Side-chain replacements in a minibinder against a Cellulomonas polyketide cyclase

The target was the Cellulomonas protein annotated as polyketide cyclase / dehydrase and lipid transport.

Target sequence, possibly a single domain: MGVPKETSASIEIPVNPDLAWRALTTAAGAPTEPPVWHLEHAAVTLDTFSPAEAAGGYGAWNGVEYRVSAHLVPRGARQTLVVLTAESDLEPHGIAGAARAARSRRQVRRDLEALAAAVGEQVARWSTTAG

Starting binder sequence: SIRRYSDPDSPDEKELMKFIRKINRLHRKLHKSTSEEERKKLIKEIFKLWKEFQKVVKEQEKRAEKKKQ

Modelled complex:
């Protein structure tokens, strides 16, 4: 049993940060009031919401709370690196605690990877329909 | 399987992750904090790290532009 590592997923997409932000917020379940991302295994309530730059908040996977963040990193005029991360403060105790933490990491990893893929798919759809 | 368009082991992405982890750690402390003075201090630290992060982003972008030439 080791210290849990953060879970991250990233994707570089051929759009500027404003369009990357639109793709991210579309893929994460459309902005609400308050802004909430709806992923397969958790809802993330955002407390940081800086359009075209970053978003962050908290969600719970398998009863384990994670700080989730997205950072949009410009890589030129029409290129953006989207970095998604999740980190937990939970220090697992015993075999049961470690198992709970491991399951939560698998779920959050799948949800972040699915979100990154969904962002890429959204951008691809715009590219094929753009005139 | 999910297709990734970036190299998570690249030195540039590792550099970004160092800042993102620090910023996220401060957010987790802020999340737990009930002291108004501590919260103000944490917000200032987050903003300072955010500015440093933005400088690194700009430097990496400049290096990428030079390599295209």
């Amino acid at each position: 049993m080791g210290v849990p590592k953060e879970t991250s997923a990233s994707i570089e997409i051929p759009v500027n940060p404003d369009l990357a932000w639109r793709a991210l917020t579309t893929a994460a379940g459309a902005p609400t009031e308050p802004p909430v991302w709806h992923l397969e295994h958790a809802a993330v309530t955002l407390d940081t919401f800086s359009p075209a730059e970053a978003a962050g908040g908290y969600g719970a996977w398998n009863g384990v709370e994670y700080r989730v963040s997205a950072h949009l990193v410009p890589r030129g005029a029409r290129q953006t690196l989207v970095v998604l991360t999740a980190e937990s403060d939970l220090e697992p105790h015993g075999i049961a605690g470690a198992a709970r933490a491991a399951r939560s990491r698998r779920q959050v990893r799948r949800d972040l990877e699915a979100l990154a893929a969904a962002v890429g798919e959204q951008v691809a759809r715009w590219s094929t329909t753009a005139g | 399987s999910i297709r990734r368009y970036s190299d998570p082991d690249s030195p540039d992405e590792k550099e970004l992750m160092k800042f993102i982890r620090k910023i996220n750690r401060l957010h987790r402390k802020l999340h737990k904090s009930t002291s108004e003075e501590e919260r103000k201090k944490l917000i200032k630290e987050i903003f300072k790290l955010w500015k440093e992060f933005q400088k690194v982003v700009k430097e990496q972008e400049k290096r990428a532009e030079k390599k295209k030439q």

All structures and binding effects described here were computed rather than measured.

Trial 1. Given R21N, the model expected binding much like that of the starting design, which remained the incumbent. In helix 1, R21 had lain against target E6 and formed a salt bridge with it, whereas the shorter asparagine only grazed target E6 and E87. That salt bridge appeared dispensable.

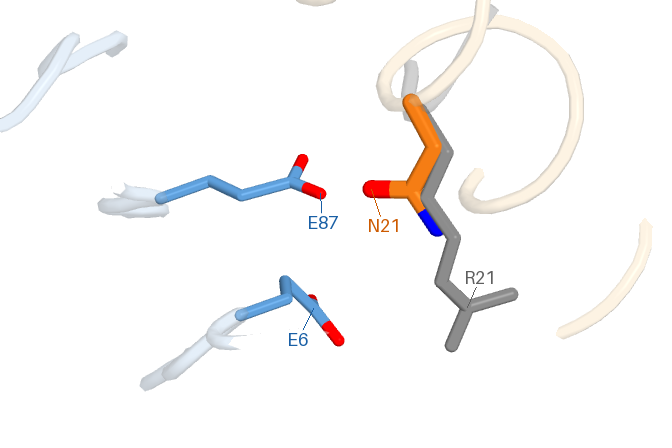
R21N beside target E6 and E87, with the old side chain gray, the new one orange and target residues blue. Dashes in these pictures mark polar contacts in a single prediction; the discussion ignores those that don't recur across predictions.

Trial 2. R3L+R4Q+S6Q+E65D produced essentially unaltered predicted binding. In the binder's N-terminal loop, L3 met target G120, Q4 hydrogen-bonded to target E12 backbone to backbone, and Q6 traded a hydrogen bond with target S10 for packing against L81. In helix 2, D65 lost a marginal contact with target G76. None was kept.

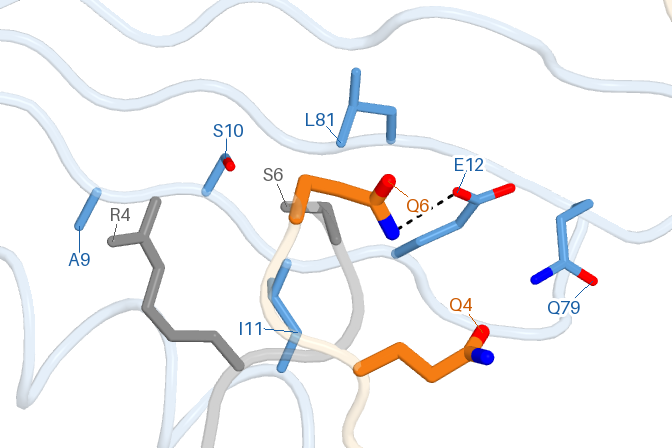
S6Q and R4Q with target A9, S10, I11, E12, Q79 and L81.

Trial 3. For I2V, the computed result was parity with the incumbent. Valine reached target V123 and A124 from a loop position that had lacked a steady partner, but the added contact brought no evident benefit.

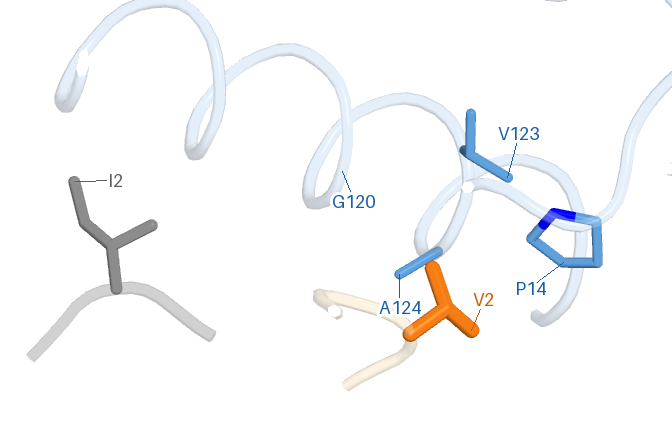
I2V with target P14, G120, V123 and A124, the old binder superposed on the new pose.

Trial 4. Modelling I2L suggested unchanged binding. Like the isoleucine, leucine found no lasting hold on the target, and I2 stayed.

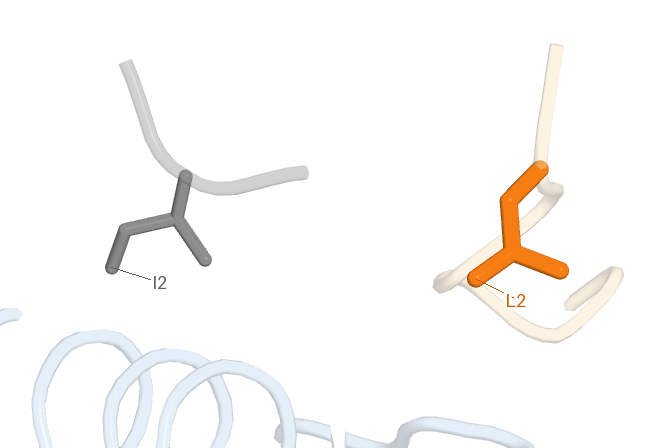
I2L, with the old binder superposed on the new pose and no target residue near enough to draw.

Trial 5. Given R4F+R21K+N24L+E61D, the model expected greatly diminished binding. It could not place the binder reliably, so there were no new contacts to interpret. Leucine could not have made the side-chain hydrogen bonds from N24, in helix 1, to target S69 and T85, and a shorter D61, in helix 2, might have missed the backbone of target G76. Neither explanation was tested alone, and the set was dropped.

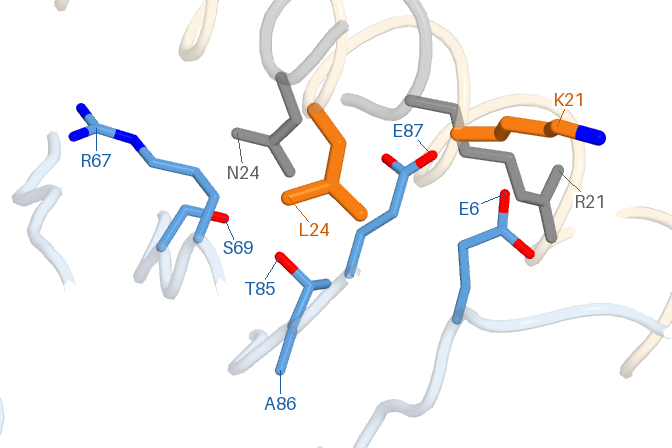
N24L and R21K with target E6, R67, S69, T85, A86 and E87.

Trial 6. R4K produced no appreciable change in predicted binding. The loop arginine had only brushed target S10, while lysine lay against target I11 and paired with E12. Even with that new salt bridge, the incumbent stood.

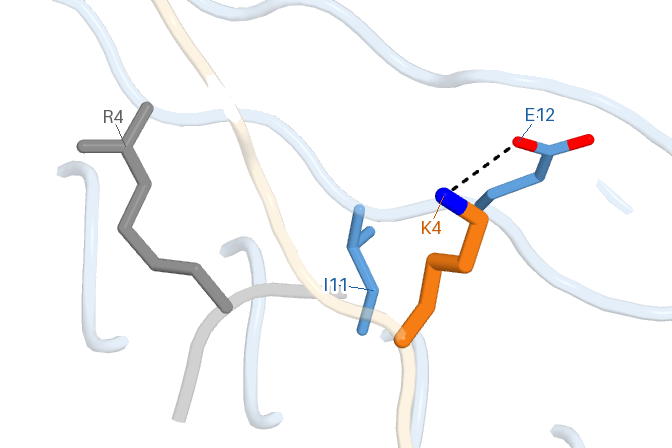
R4K with target I11 and E12, the old binder superposed on the new pose.

Trial 7. For R28I, the result was a predicted gain over the incumbent. In helix 1, R28 had formed salt bridges with target E87 and D89 while pressed against the positively charged target R67. Isoleucine packed against these same residues, and binder R25 took up a salt bridge with target E87. The replacement plausibly relieved repulsion while preserving packing, with a neighbour taking over some of the charge pairing. This variant became the incumbent.

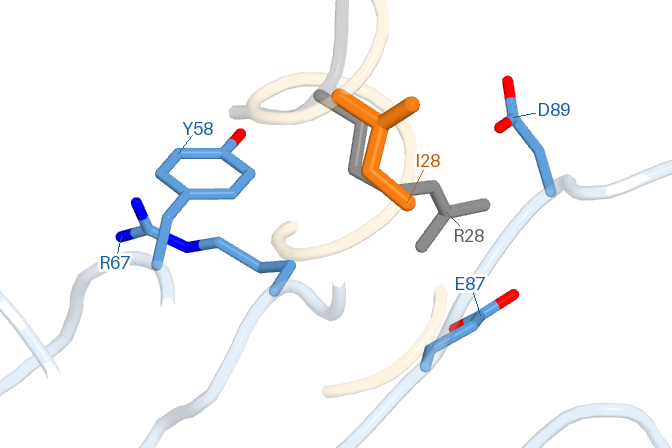
R28I with target Y58, R67, E87 and D89.

Trial 8. Modelling H31R suggested much the same binding. This helix 1 position stayed against target Y58, and its hydrogen bond to target E65 became a salt bridge. Either polar side chain seemed to suit the site, and H31 was retained.

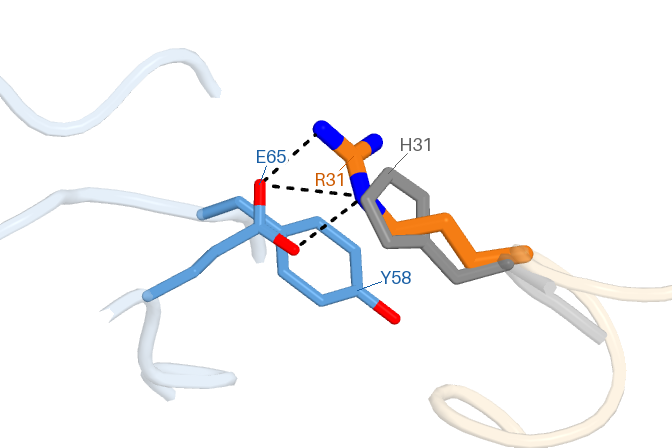
H31R with target Y58 and E65.

Trial 9. Given I20F, the model expected diminished binding. From helix 1, phenylalanine covered target H71, V83 and T85 just as isoleucine had. In helix 2, however, F53 lost its packing against target H71, as did E61 against target R75. The larger ring probably crowded the interface and disturbed the neighbouring helix, and I20 was kept.

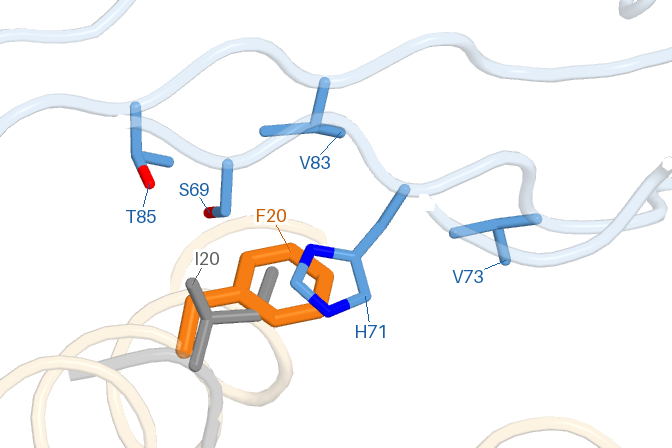
I20F with target S69, H71, V73, V83 and T85.

Trial 10. F53Y left predicted binding about where it was. Both rings rested on target H71 from helix 2, and the added hydroxyl offered no apparent advantage. The incumbent stood.

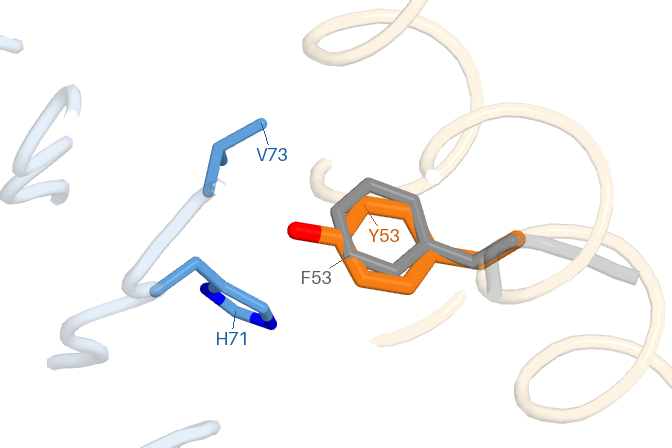
F53Y with target H71 and V73.

Trial 11. For R4Y, computed binding was level with the incumbent's. Where arginine had no stable partner, tyrosine lay across target I11, I13, P14, G120, V123 and A124, and binder S6 gained contacts with target S10 and I11. The contacts did not explain why so much added packing gave no benefit. R4Y was not kept.

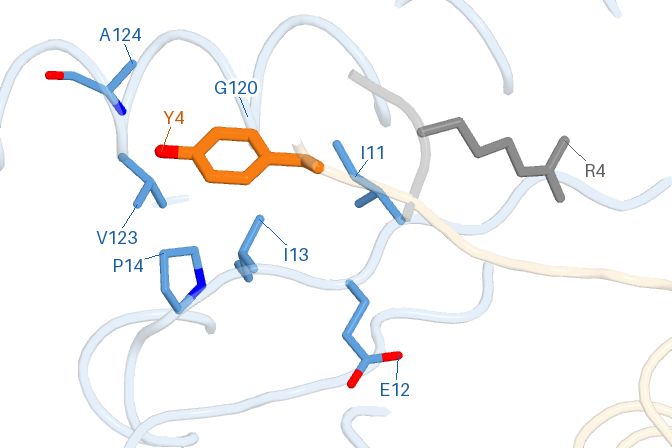
R4Y with target I11, E12, I13, P14, G120, V123 and A124, the old binder superposed on the new pose.

Trial 12. Modelling Y5K+L16W+N24T+W50L suggested far poorer binding. No dependable binding arrangement emerged. In the incumbent, L16 had touched target V73, N24 had hydrogen-bonded to target S69 and T85, and W50, in helix 2, had covered target E53, A54 and H71. Extra bulk at 16, altered hydrogen-bond geometry at 24 or lost aromatic surface at 50 could each have contributed. The set was discarded.

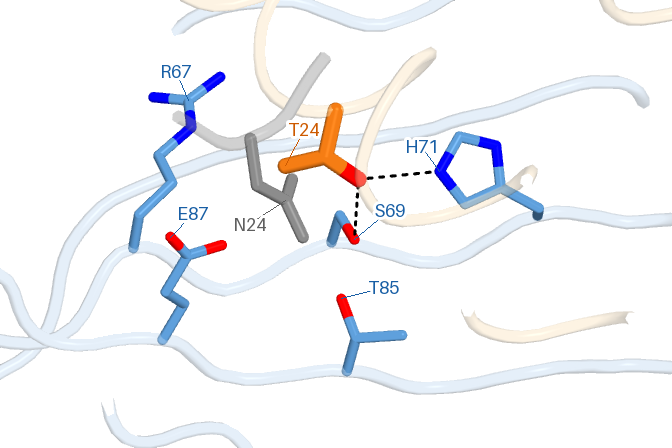
N24T with target R67, S69, H71, T85 and E87.

Trial 13. Given R4M+E13L+Q54R+E61Y, the model expected improved binding. In the loop, M4 gained contact with target I11, and in helix 1, L13 exchanged a hydrogen bond to target S10 for packing against V83. In helix 2, R54 formed a salt bridge with target E53 where glutamine had been unengaged, while Y61 stayed against target P74, R75 and G76 without the glutamate's hydrogen bond. Binder D12 also paired with target R75. Better hydrophobic coverage and charge matching may both have helped, but no single replacement could be credited. All four passed into the new incumbent.

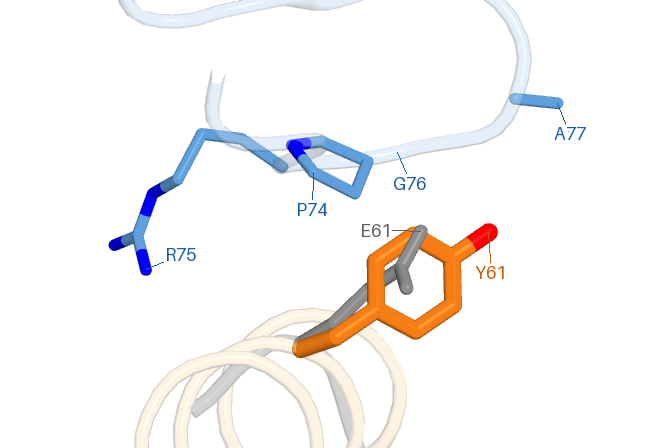
E61Y with target P74, R75, G76 and A77.

Trial 14. Y5R produced essentially unaltered predicted binding. The loop tyrosine had only skimmed target E12 and arginine found no regular partner, so little seemed at stake. Y5 stayed.

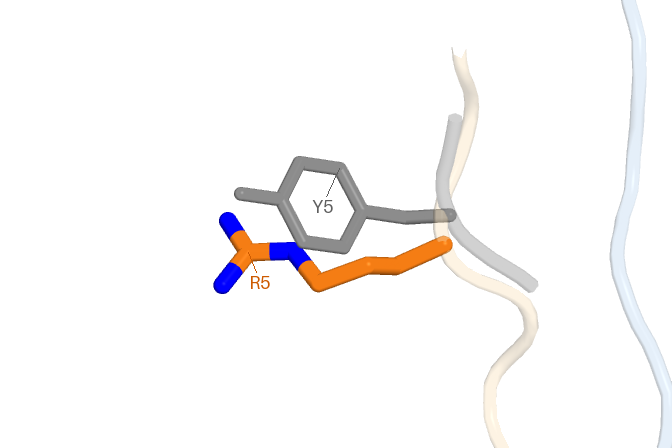
Y5R, with no target residue near enough to draw.

Trial 15. For F53Y, now on the new incumbent, the computed result was parity again. The ring remained on target H71. Binder R3, Y5 and S6 picked up contacts with target E12, S10 and R109 respectively, while binder I20 drew away from target V83. The replacement was not kept.

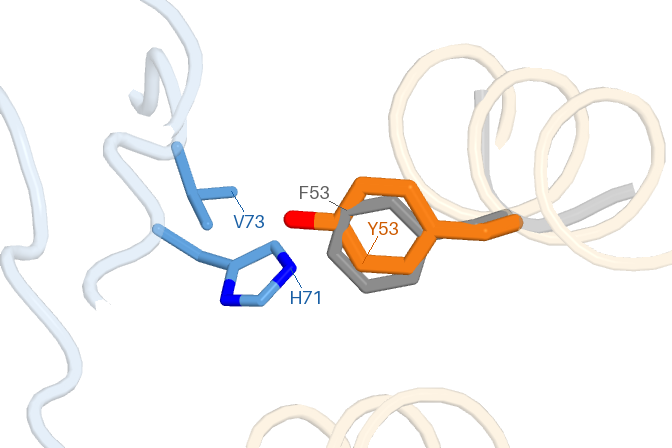
F53Y with target H71 and V73.

Trial 16. Modelling D12V+L16K+I28A+E65K suggested much weaker binding. In helix 1, V12 gave up the salt bridge to target R75, and K16, although lying against target V73 and L81, brought a positive charge close to that same arginine. A28 made a backbone hydrogen bond to target Y58 but lost the isoleucine's packing. K65 shed only marginal contacts, and binder I20 came off target T85. Repulsion and lost packing were plausible causes, though their shares could not be separated. The set was dropped.

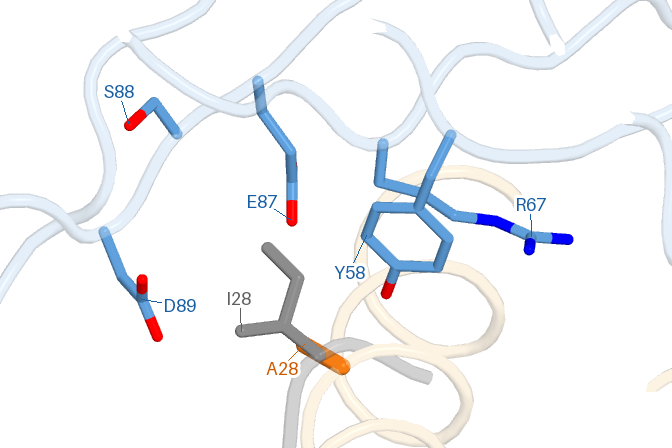
I28A with target Y58, R67, E87, S88 and D89.

Trial 17. Given Y5I, the model expected little change in binding. In place of tyrosine's glancing contact with target E12, isoleucine lay against target S10, with a hydrogen bond between their backbones. Binder R3 made a similar bond with target E12, but the incumbent stood.

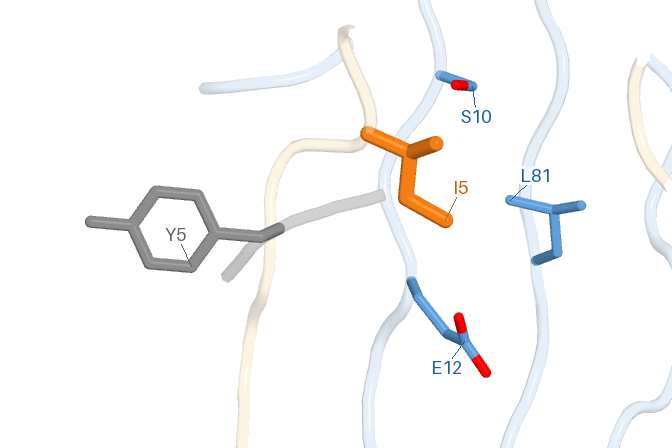
Y5I with target S10, E12 and L81, the old binder superposed on the new pose.

The best design overall carried R4M+E13L+R28I+Q54R+E61Y. It was predicted to bind better than the starting design, and its interface was modelled with confidence.

Final binder sequence: SIRMYSDPDSPDLKELMKFIRKINRLHIKLHKSTSEEERKKLIKEIFKLWKEFRKVVKEQYKRAEKKKQ

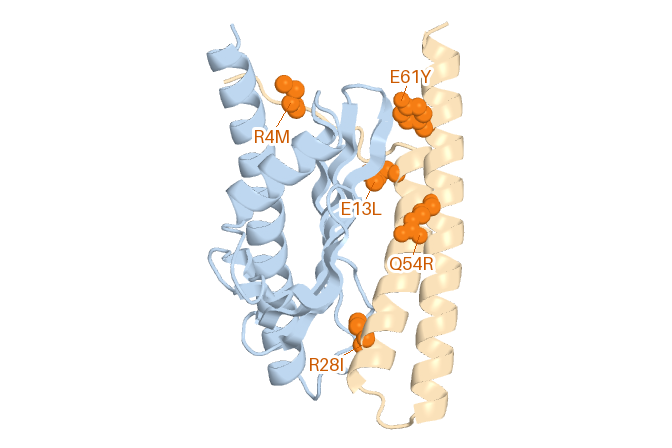
The final complex, with the target pale blue, the binder pale orange and side chains that differ from the start as orange spheres.

The predictions favored a binder whose two helices carried the interface across the target's strands. On helix 1, that meant aliphatic side chains at 13, 16, 17 and 20 over target H71, V73, V83 and T85, and isoleucine rather than arginine at 28, beside target R67. On helix 2, it meant aromatics at 50 and 53 around target H71, with V57 and Y61 near target P74. Among polar contacts, the best design kept N24 bonded to target S69 and T85 and a hydrogen-bond donor at 31 for target E65. It also paired binder D12, R25, K32 and R54 with target R75, E87, D89 and E53 respectively.

The predictions disfavored a bulky ring at binder position 20. On the weaker evidence of combined replacements, they also argued against replacing N24, shrinking I28 or W50, or putting positive charge near target R75. Extra contacts from the binder's N-terminal loop brought no predicted gain on their own.